# Minibinder swaps against a killer toxin-like crystallin domain

The target is a Streptomyces killer toxin-like beta/gamma crystallin domain-containing protein from Streptosporangiaceae.

Target sequence: MRKIHKLAVVSGAISALLLGAAPPAMAASSSCSIPLFWTTCTTGTVAANSGSHDLMVIATNCPGPLGGTTLGIKLQDVGTGQYFWHSTVPYGYARYVRVSGLYGSYKLRLDGEPTRYGQLTTNVGGWTPGLRAC

Starting minibinder: MAGIMEEARRRYRAAPEEMQRRYRRLFRERGAEAFLDLLEILAEVQANGRPSRARERGRVRFFSPEQRAELLAQVREFEREILA

Structure prediction before any mutation:
């Protein structure tokens, strides 16, 4: 007699199709840290605030064993693929930047050393813009 | 602990030659303890979702002294392997 194996995969696909007319909202926050043996990381996608059309960019370039180079940060418009906004973070500092005029969805990319951290978030009011020592 | 250096070896072997040369240079110029400090920061970020402040890191180590000593021995083995 042949064993009968359960096939449960189909139910998940049907449930996803029934989630509604509007797509799920993008994450309110996404972060990344540059991993071992790499020089870059990219956050997930974050949609800009629908009313204020802005996002907060947070990036840290705190002291670490690989020495002190300037951290590069830039935003990518997911719809166009373009990097349209660029900034830097000096070694030993964290930068907080409100970016306005945003009508789509975005990713934050870091170019630097392992451990450097970046976050892209809709929580603009939770942070004071500026440059701060670690 | 055993998993950290197994993963580090795997990533090193898969990394471009230019990157491998950069880390060999790190070992030659800054020593095994610098690489250990890098591993500690990365482990802390993995666990907490962000790096700790430098002052807080200096007061409370993410790895215990025993963990650091054991891992340092493993890092020195890795160093010998890649500088051979």
């Amino acid at each position: 007699m042949r064993k009968i194996h359960k096939l449960a995969v189909v139910s998940g696909a049907i449930s996803a199709l029934l989630l509604g007319a509007a797509p799920p909202a993008m994450a309110a926050s996404s972060s990344c840290s540059i991993p071992l043996f790499w020089t870059t990381c990219t956050t997930g996608t974050v949609a800009a605030n629908s009313g204020s059309h802005d996002l907060m960019v947070i990036a840290t370039n705190c002291p670490g064993p690989l020495g002190g180079t300037t951290l590069g940060i830039k935003l990518q418009d997911v719809g166009t693929g373009q990097y349209f906004w660029h900034s830097t973070v000096p070694y030993g500092y964290a930068r907080y930047v409100r970016v306005s005029g945003l009508y789509g969805s975005y990713k934050l990319r870091l170019d630097g050393e392992p451990t450097r951290y970046g976050q892209l978030t809709t929580n603009v009011g939770g942070w004071t813009p500026g440059l701060r020592a670690c | 602990m055993a998993g950290i250096m197994e993963e580090a070896r795997r990533r090193y072997r898969a990394a471009p030659e230019e990157m491998q040369r950069r880390y060999r240079r790190l070992f030659r110029e800054r020593g095994a303890e610098a690489f250990l400090d890098l591993l500690e920061i990365l482990a802390e970020v993995q666990a907490n979702g962000r790096p700790s402040r430098a002052r807080e890191r200096g007061r409370v180590r993410f790895f215990s002294p025993e963990q650091r000593a054991e891992l340092l021995a493993q890092v020195r083995e890795f160093e010998r392997e890649i500088l051979a």

Every complex described here is a computed model, and every binding outcome is a prediction rather than a measurement.

## The binder's helices and the target's loops

The first candidate is L38M/R57Y, and its interface is predicted to bind about as well as the starting design's. Binder L38, on helix 3, sits against target L36, P65 and L66. Methionine keeps those neighbours and also reaches target P114 and T115. On helix 4, R57 has no stable partner, and tyrosine only grazes target C134. The wider reach brings no evident benefit, so the starting design remains the template, meaning the best design so far and the base for the next swaps.

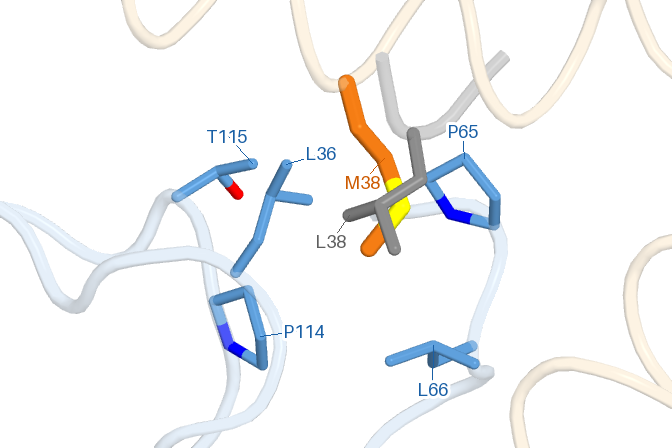
L38M beside target L36, P65, L66, P114 and T115, with the old side chain gray, the new one orange and target residues blue. Only one of the repeated predictions is pictured each time, with dashes for its possible hydrogen bonds; a bond that most other predictions lack is treated as absent in the text.

Versus the template, Y23L/R50F is predicted to be the weaker binder. Y23 on helix 2 spans target L36, F37 and L66, whereas leucine reaches only F37. In the binder's loop, F50 extends the arginine's contact with target Y117 to I58, T60 and W127. Binder A15 picks up target F37, but binder F35 loses it and P51 leaves target Y117. The new aromatic packing apparently fails to make up for these losses.

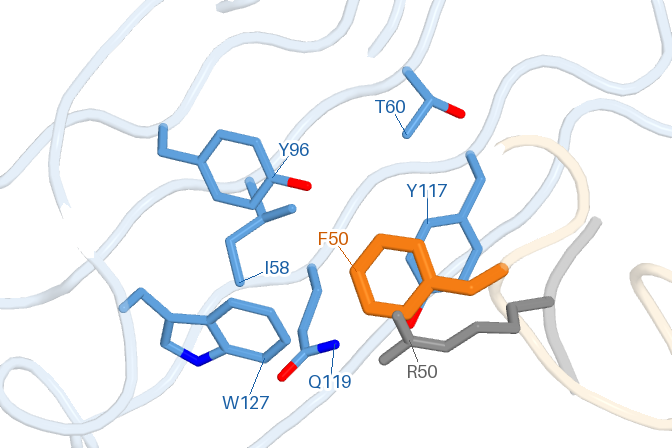
R50F with target I58, T60, Y96, Y117, Q119 and W127.

Y12H/A54T makes no real difference to predicted complex formation. Histidine on helix 1 lies against target F37 just as tyrosine does, suggesting that a smaller ring can do this job. Threonine on helix 4 gives up the alanine's faint touch on target C134, while binder R11 gains target P35. The template stays.

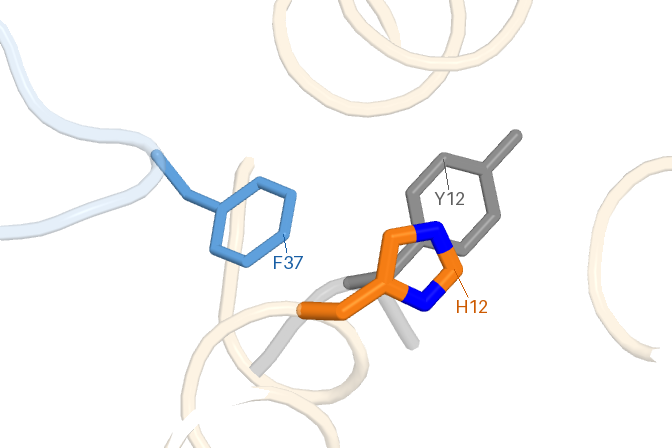
Y12H next to target F37.

Modelling A8L/Y23A suggests much poorer binding. On helix 1, leucine turns a glancing approach to target L36 and F37 into proper packing on F37. Alanine at 23, however, hardly reaches F37 and abandons target L36 and L66. The binder shifts its pose, with A15 meeting target F37 and L38 meeting target T115. Removing a large ring may leave the hydrophobic patch poorly filled, though the added bulk at 8 could also displace the binder.

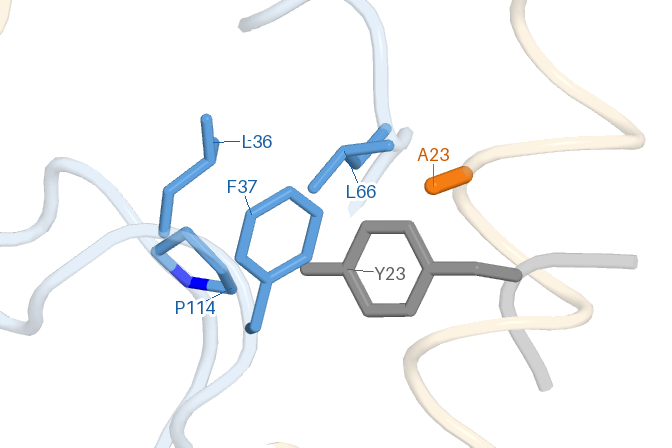
Y23A with target L36, F37, L66 and P114.

## Around target E113, P65 and F37

Here is the call for R22Q/A34L: predicted binding is sharply down. In the template, R22 on helix 2 forms a salt bridge with target E113, and A34 on helix 3 just brushes target P65. Neutral glutamine cannot supply that charge pairing. The candidate has no reliable pose, though, so I cannot say what the leucine does or divide the blame.

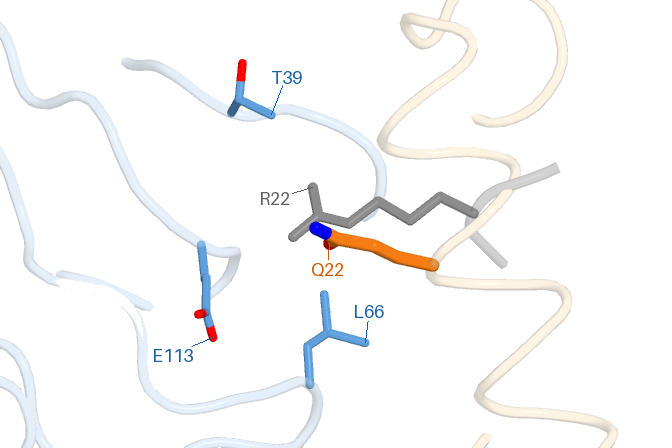
R22Q with target T39, L66 and E113.

For R22H/G49M, the interface is predicted to bind far less well. Histidine is shorter than arginine and mostly uncharged, and it makes no lasting contact in place of the bridge to target E113. Methionine in the binder's loop skims target S31 and Y117, as glycine does, and binder D37 settles on target P65. The missing bridge is a plausible cause, although replacing glycine may also strain the loop.

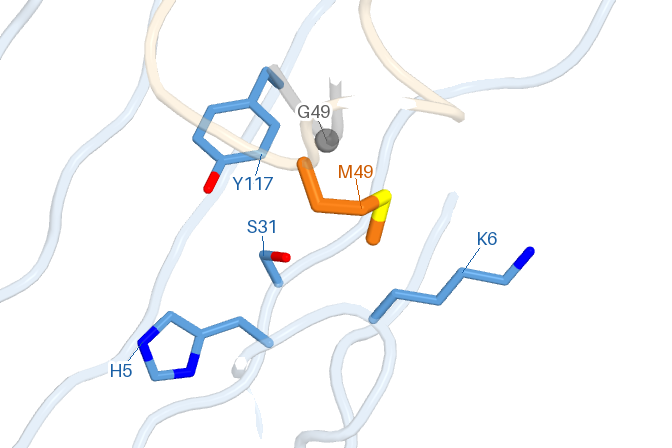
G49M with target H5, K6, S31 and Y117.

Versus the template, D37E/E79G is probably an equally good binder. The longer glutamate on helix 3 rests on target P65, which aspartate only grazes. Position 79, on helix 5, has no stable target partner as either residue. A little more contact with the proline seems to count for little here, and neither swap is kept.

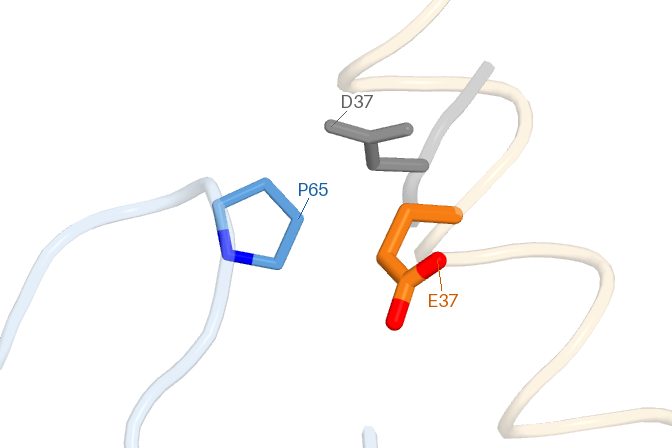
D37E beside target P65.

F35Y/F78E brings a large predicted loss in complex formation. Binder F35, on helix 3, normally lies against target L36 and F37, while F78 on helix 5 sits at the fringe of target F37. No dependable pose emerges for the candidate. Both swaps put polar groups near a greasy patch, where shedding water would be costly, and either might also disturb the binder's own core.

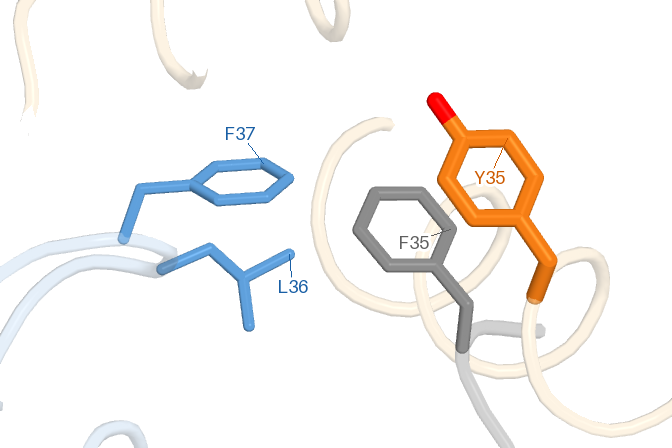
F35Y with target L36 and F37.

## The target's P63 to L66 loop

Modelling A34M/S64T suggests much better binding. Where alanine on helix 3 scarcely reaches target P65, methionine packs against target L66. Binder Y23 and L26 give up their contacts with L66, and binder D37 moves onto target P65. Loop position 64 has no stable target contact before or after. A long, flexible, nonpolar side chain plausibly suits the exposed leucine, but an indirect contribution from T64 cannot be excluded. This candidate becomes the template.

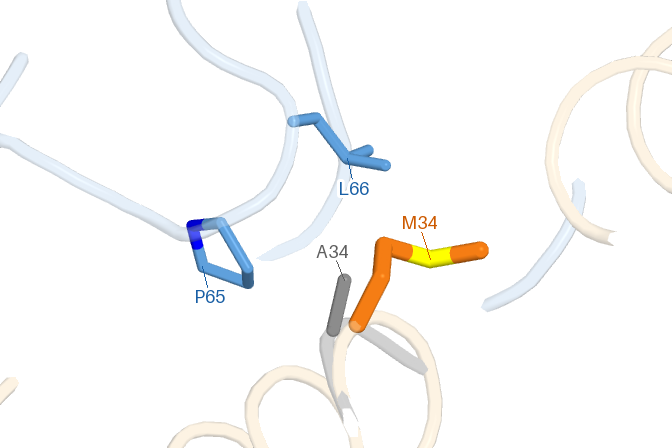
A34M with target P65 and L66.

The prediction for R30Q/M34A is that binding is steeply down. In the new template, R30 on helix 2 hydrogen bonds to the backbone of target P65 and L66. Glutamine keeps only the bond to P65, and alanine at 34 lets go of L66. Binder Y23 returns to L66 and bonds to the backbone of target F37, while binder L26 meets P65 and binder D37 and I41 leave it. The rearrangement seems a poor substitute for holding this loop with both arginine and methionine.

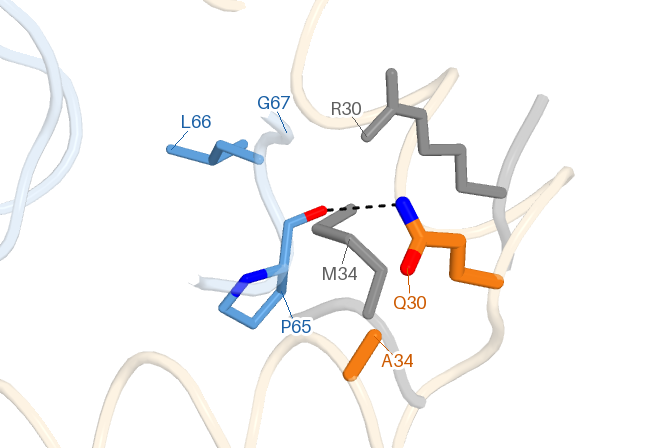
R30Q/M34A with target P65, L66 and G67.

For R30I/L38F, the interface is expected to bind far worse, and the model finds no convincing pose. Isoleucine's side chain cannot replace the hydrogen bonds from R30 to the target's backbone. Phenylalanine may also be too bulky for the leucine's place among target L36, P65 and L66. Either could account for the result.

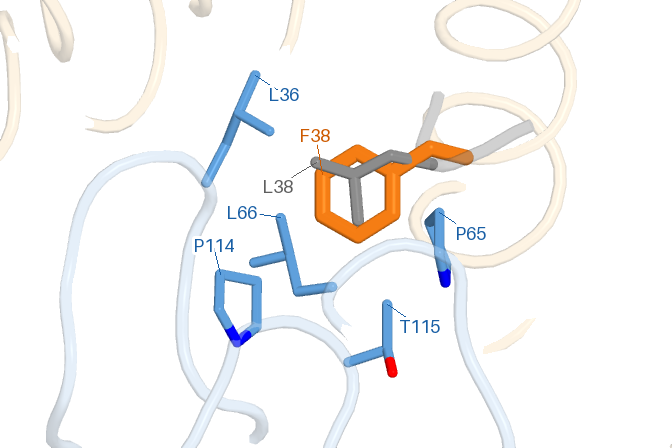
L38F with target L36, P65, L66, P114 and T115.

Versus the template, A54V/R57N is predicted to be about as good a binder. Helix 4 in this template meets target P63, with A54 packing against it and R57 bonding to its backbone. Both contacts vanish in the candidate, while the backbone of binder G49 gains a hydrogen bond to target Y117. Either the P63 contacts are worth little or the new bond offsets them. The template is unchanged.

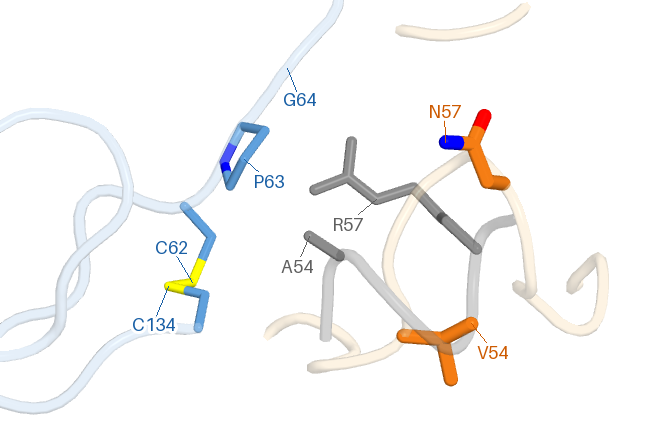
A54V/R57N with target C62, P63, G64 and C134.

## The rim of the interface

R22D/D37N causes a large loss in predicted complex formation and leaves no trustworthy pose. Aspartate puts a negative charge where arginine pairs with target E113, so repulsion is a reasonable inference. Asparagine removes the charge from a binder residue that rests on target P65. Glutamine, histidine and aspartate at 22 all accompany big predicted drops, which points to the arginine, although each comes with another swap.

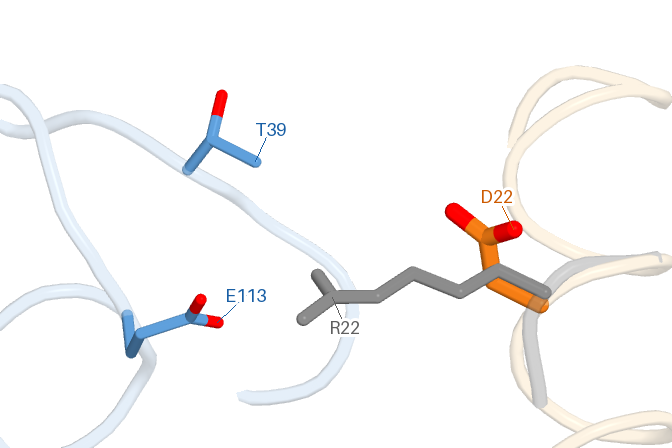
R22D with target T39 and E113, with the variant laid onto the earlier design's pose.

Modelling A54S/F78H suggests far poorer binding. Serine leaves target P63 and only brushes C134, while histidine stays at the edge of target F37, much like phenylalanine. These small contact changes do not explain so large a drop. Since earlier swaps at 54 are tolerated, and both polar replacements of F78 appear in poor candidates, I suspect that F78 supports the binder's face toward target F37.

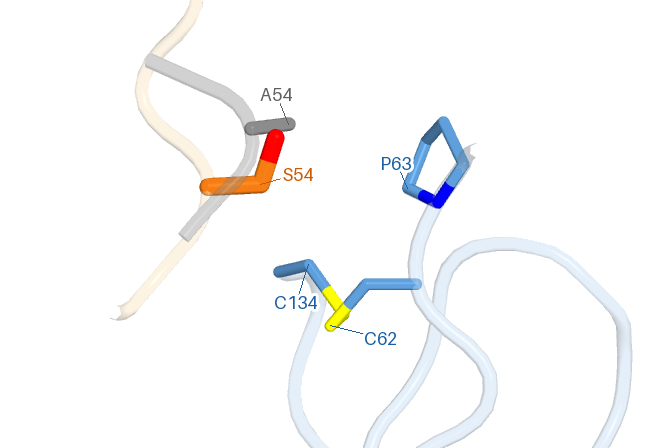
A54S with target C62, P63 and C134.

## The patch around target L36, F37 and T115

The call for L38F/L42F is that predicted binding is well down, by a wide margin. Both helix 3 rings gain neighbours: F38 adds target P114 and T115, and F42 adds target I34, P35 and P114 to the leucine's L36 and T115. Binder M19 also reaches target T39, and binder L26 regains target L66. Touching more of the target need not mean fitting it better, and these rigid rings may crowd the patch.

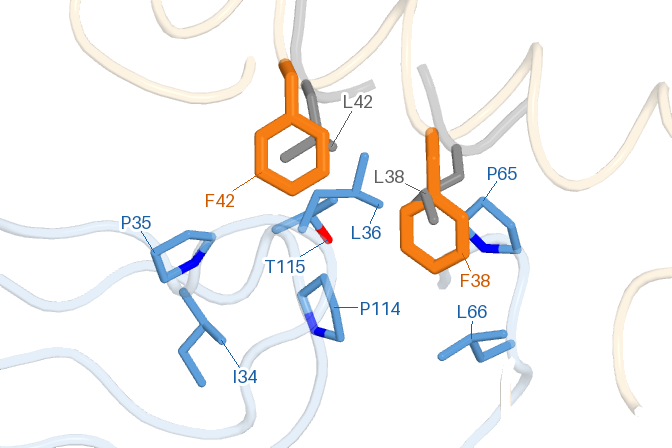
L38F/L42F with target I34, P35, L36, P65, L66, P114 and T115.

For Y23L/L38I, the interface is predicted to bind much less well. L23 still meets target F37, and I38 keeps target L36, P65 and L66. Binder G49 gains a backbone hydrogen bond to target Y117, but binder F35 loses target F37, as it does in the earlier Y23L candidate. The contacts explain little of the drop's size. The tyrosine may help organize the packing around F37, and isoleucine's branching may fit less well than leucine's.

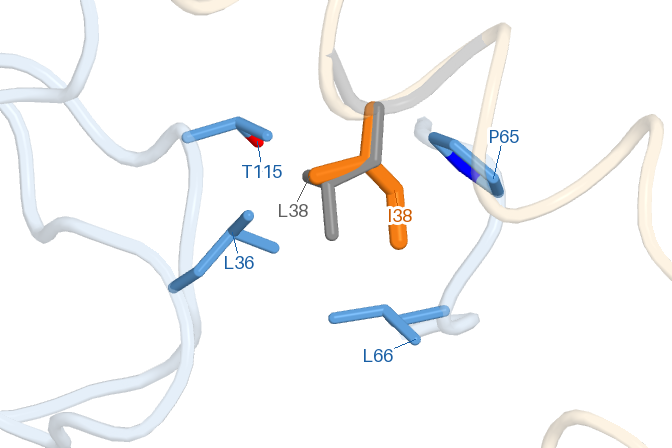
L38I with target L36, P65, L66 and T115, with the old binder laid onto the new pose.

Versus the template, R30E/L42K is probably the weaker binder. Glutamate cannot donate hydrogen bonds to the backbone of target P65 and L66, and it finds no other stable partner. Lysine leaves target L36 and only skims T115. Binder P16 and V45 pick up target W38 and Y117 respectively, while binder F35 loses target L36 and D37 loses P65. Both the missing bonds and a charge beside the nonpolar patch could hurt.

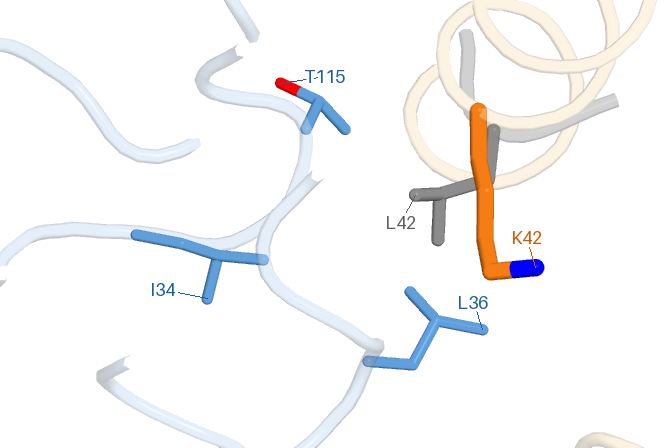
L42K with target I34, L36 and T115.

L42V/R53L gives a predicted gain in complex formation. Valine withdraws from target L36 and only lightly touches T115. In the binder's loop, leucine grazes target C62 as well as the C134 that arginine brushes, and binder I41 loses target P65. The contacts offer no clear reason for the gain. A smaller residue at 42 might let helix 3 seat more comfortably, or leucine might suit the nonpolar cysteines better than arginine does. Both swaps go into the template.

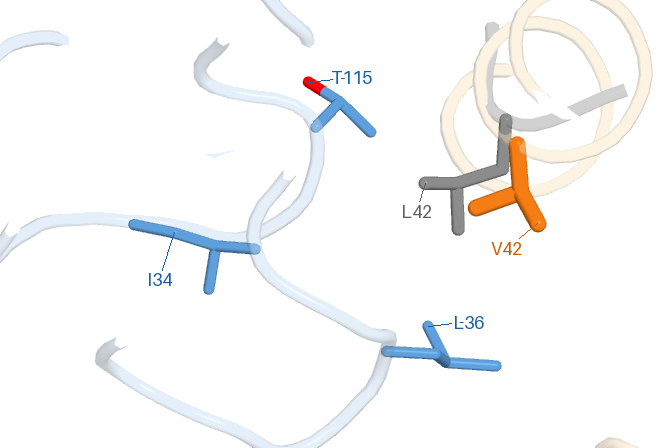
L42V with target I34, L36 and T115.

Modelling R11P/M34A suggests poorer binding. Proline still lies against target F37, as arginine does, but is liable to distort helix 1. Alanine barely reaches target P65, where M34 packs in this template. Binder A8 and M19 gain target F37 and W38 respectively, and R22 bonds to the backbone of target L66. Meanwhile binder F35, D37 and R57 lose target L36, P65 and P63, in that order. The result fits a useful role for M34, though the proline may share the blame.

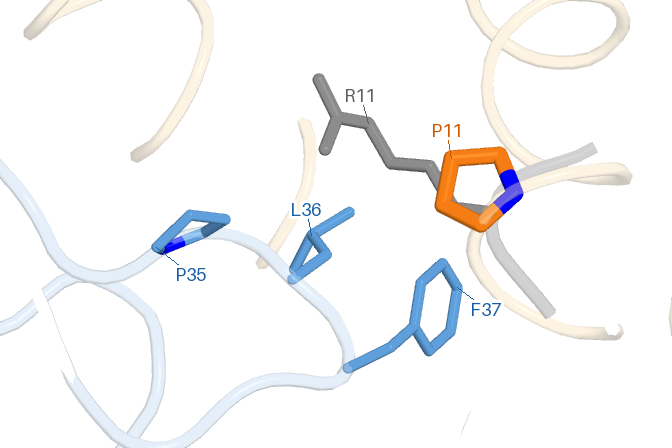
R11P with target P35, L36 and F37.

## The whole interface

The best design overall carries A34M/L42V/R53L/S64T. It is predicted to bind far better than the starting design, and its interface is modelled with confidence.

Final sequence: MAGIMEEARRRYRAAPEEMQRRYRRLFRERGAEMFLDLLEIVAEVQANGRPSLARERGRVRFFTPEQRAELLAQVREFEREILA

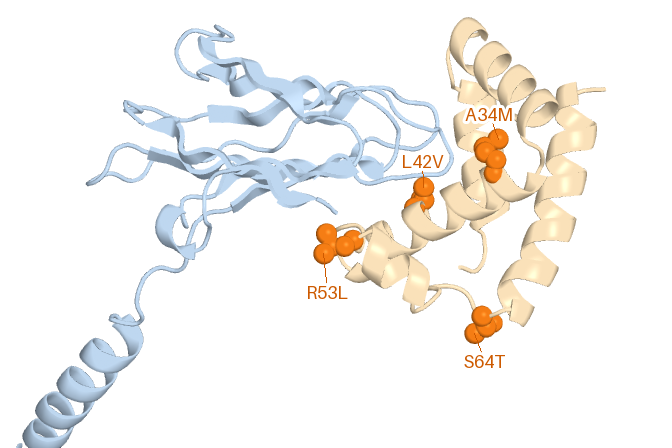
The whole final complex, with the target pale blue, the binder pale orange and side chains that differ from the start as orange spheres.

The predictions favor a nonpolar, largely aromatic nest for target F37, formed by binder R11, Y12, M19, Y23, F35 and F78. Histidine is tolerated at 12, but the models prefer keeping tyrosine at 23 and phenylalanine at 35 and 78. Along helix 3, they favor methionine at 34 against the target's P65 and L66 loop, and leucine at 38 between that loop and target L36, with methionine an apparent alternative. Valine at 42 is favored in combination with leucine at 53.

On the polar side, the predictions favor arginine at 22 to pair with target E113 and arginine at 30 to bond to the backbone of target P65 and L66. Binder R50 and P51 cover target Y117, while the contacts from 54 and 57 to target P63 look more replaceable.

Because every swap comes paired with another, these preferences are inferences. The models argue against removing either of those anchoring arginines, shrinking 23 or returning 34 to alanine, putting polar groups at 35, 42 or 78, and adding aromatic bulk at 38 and 42 simply to touch more of the target.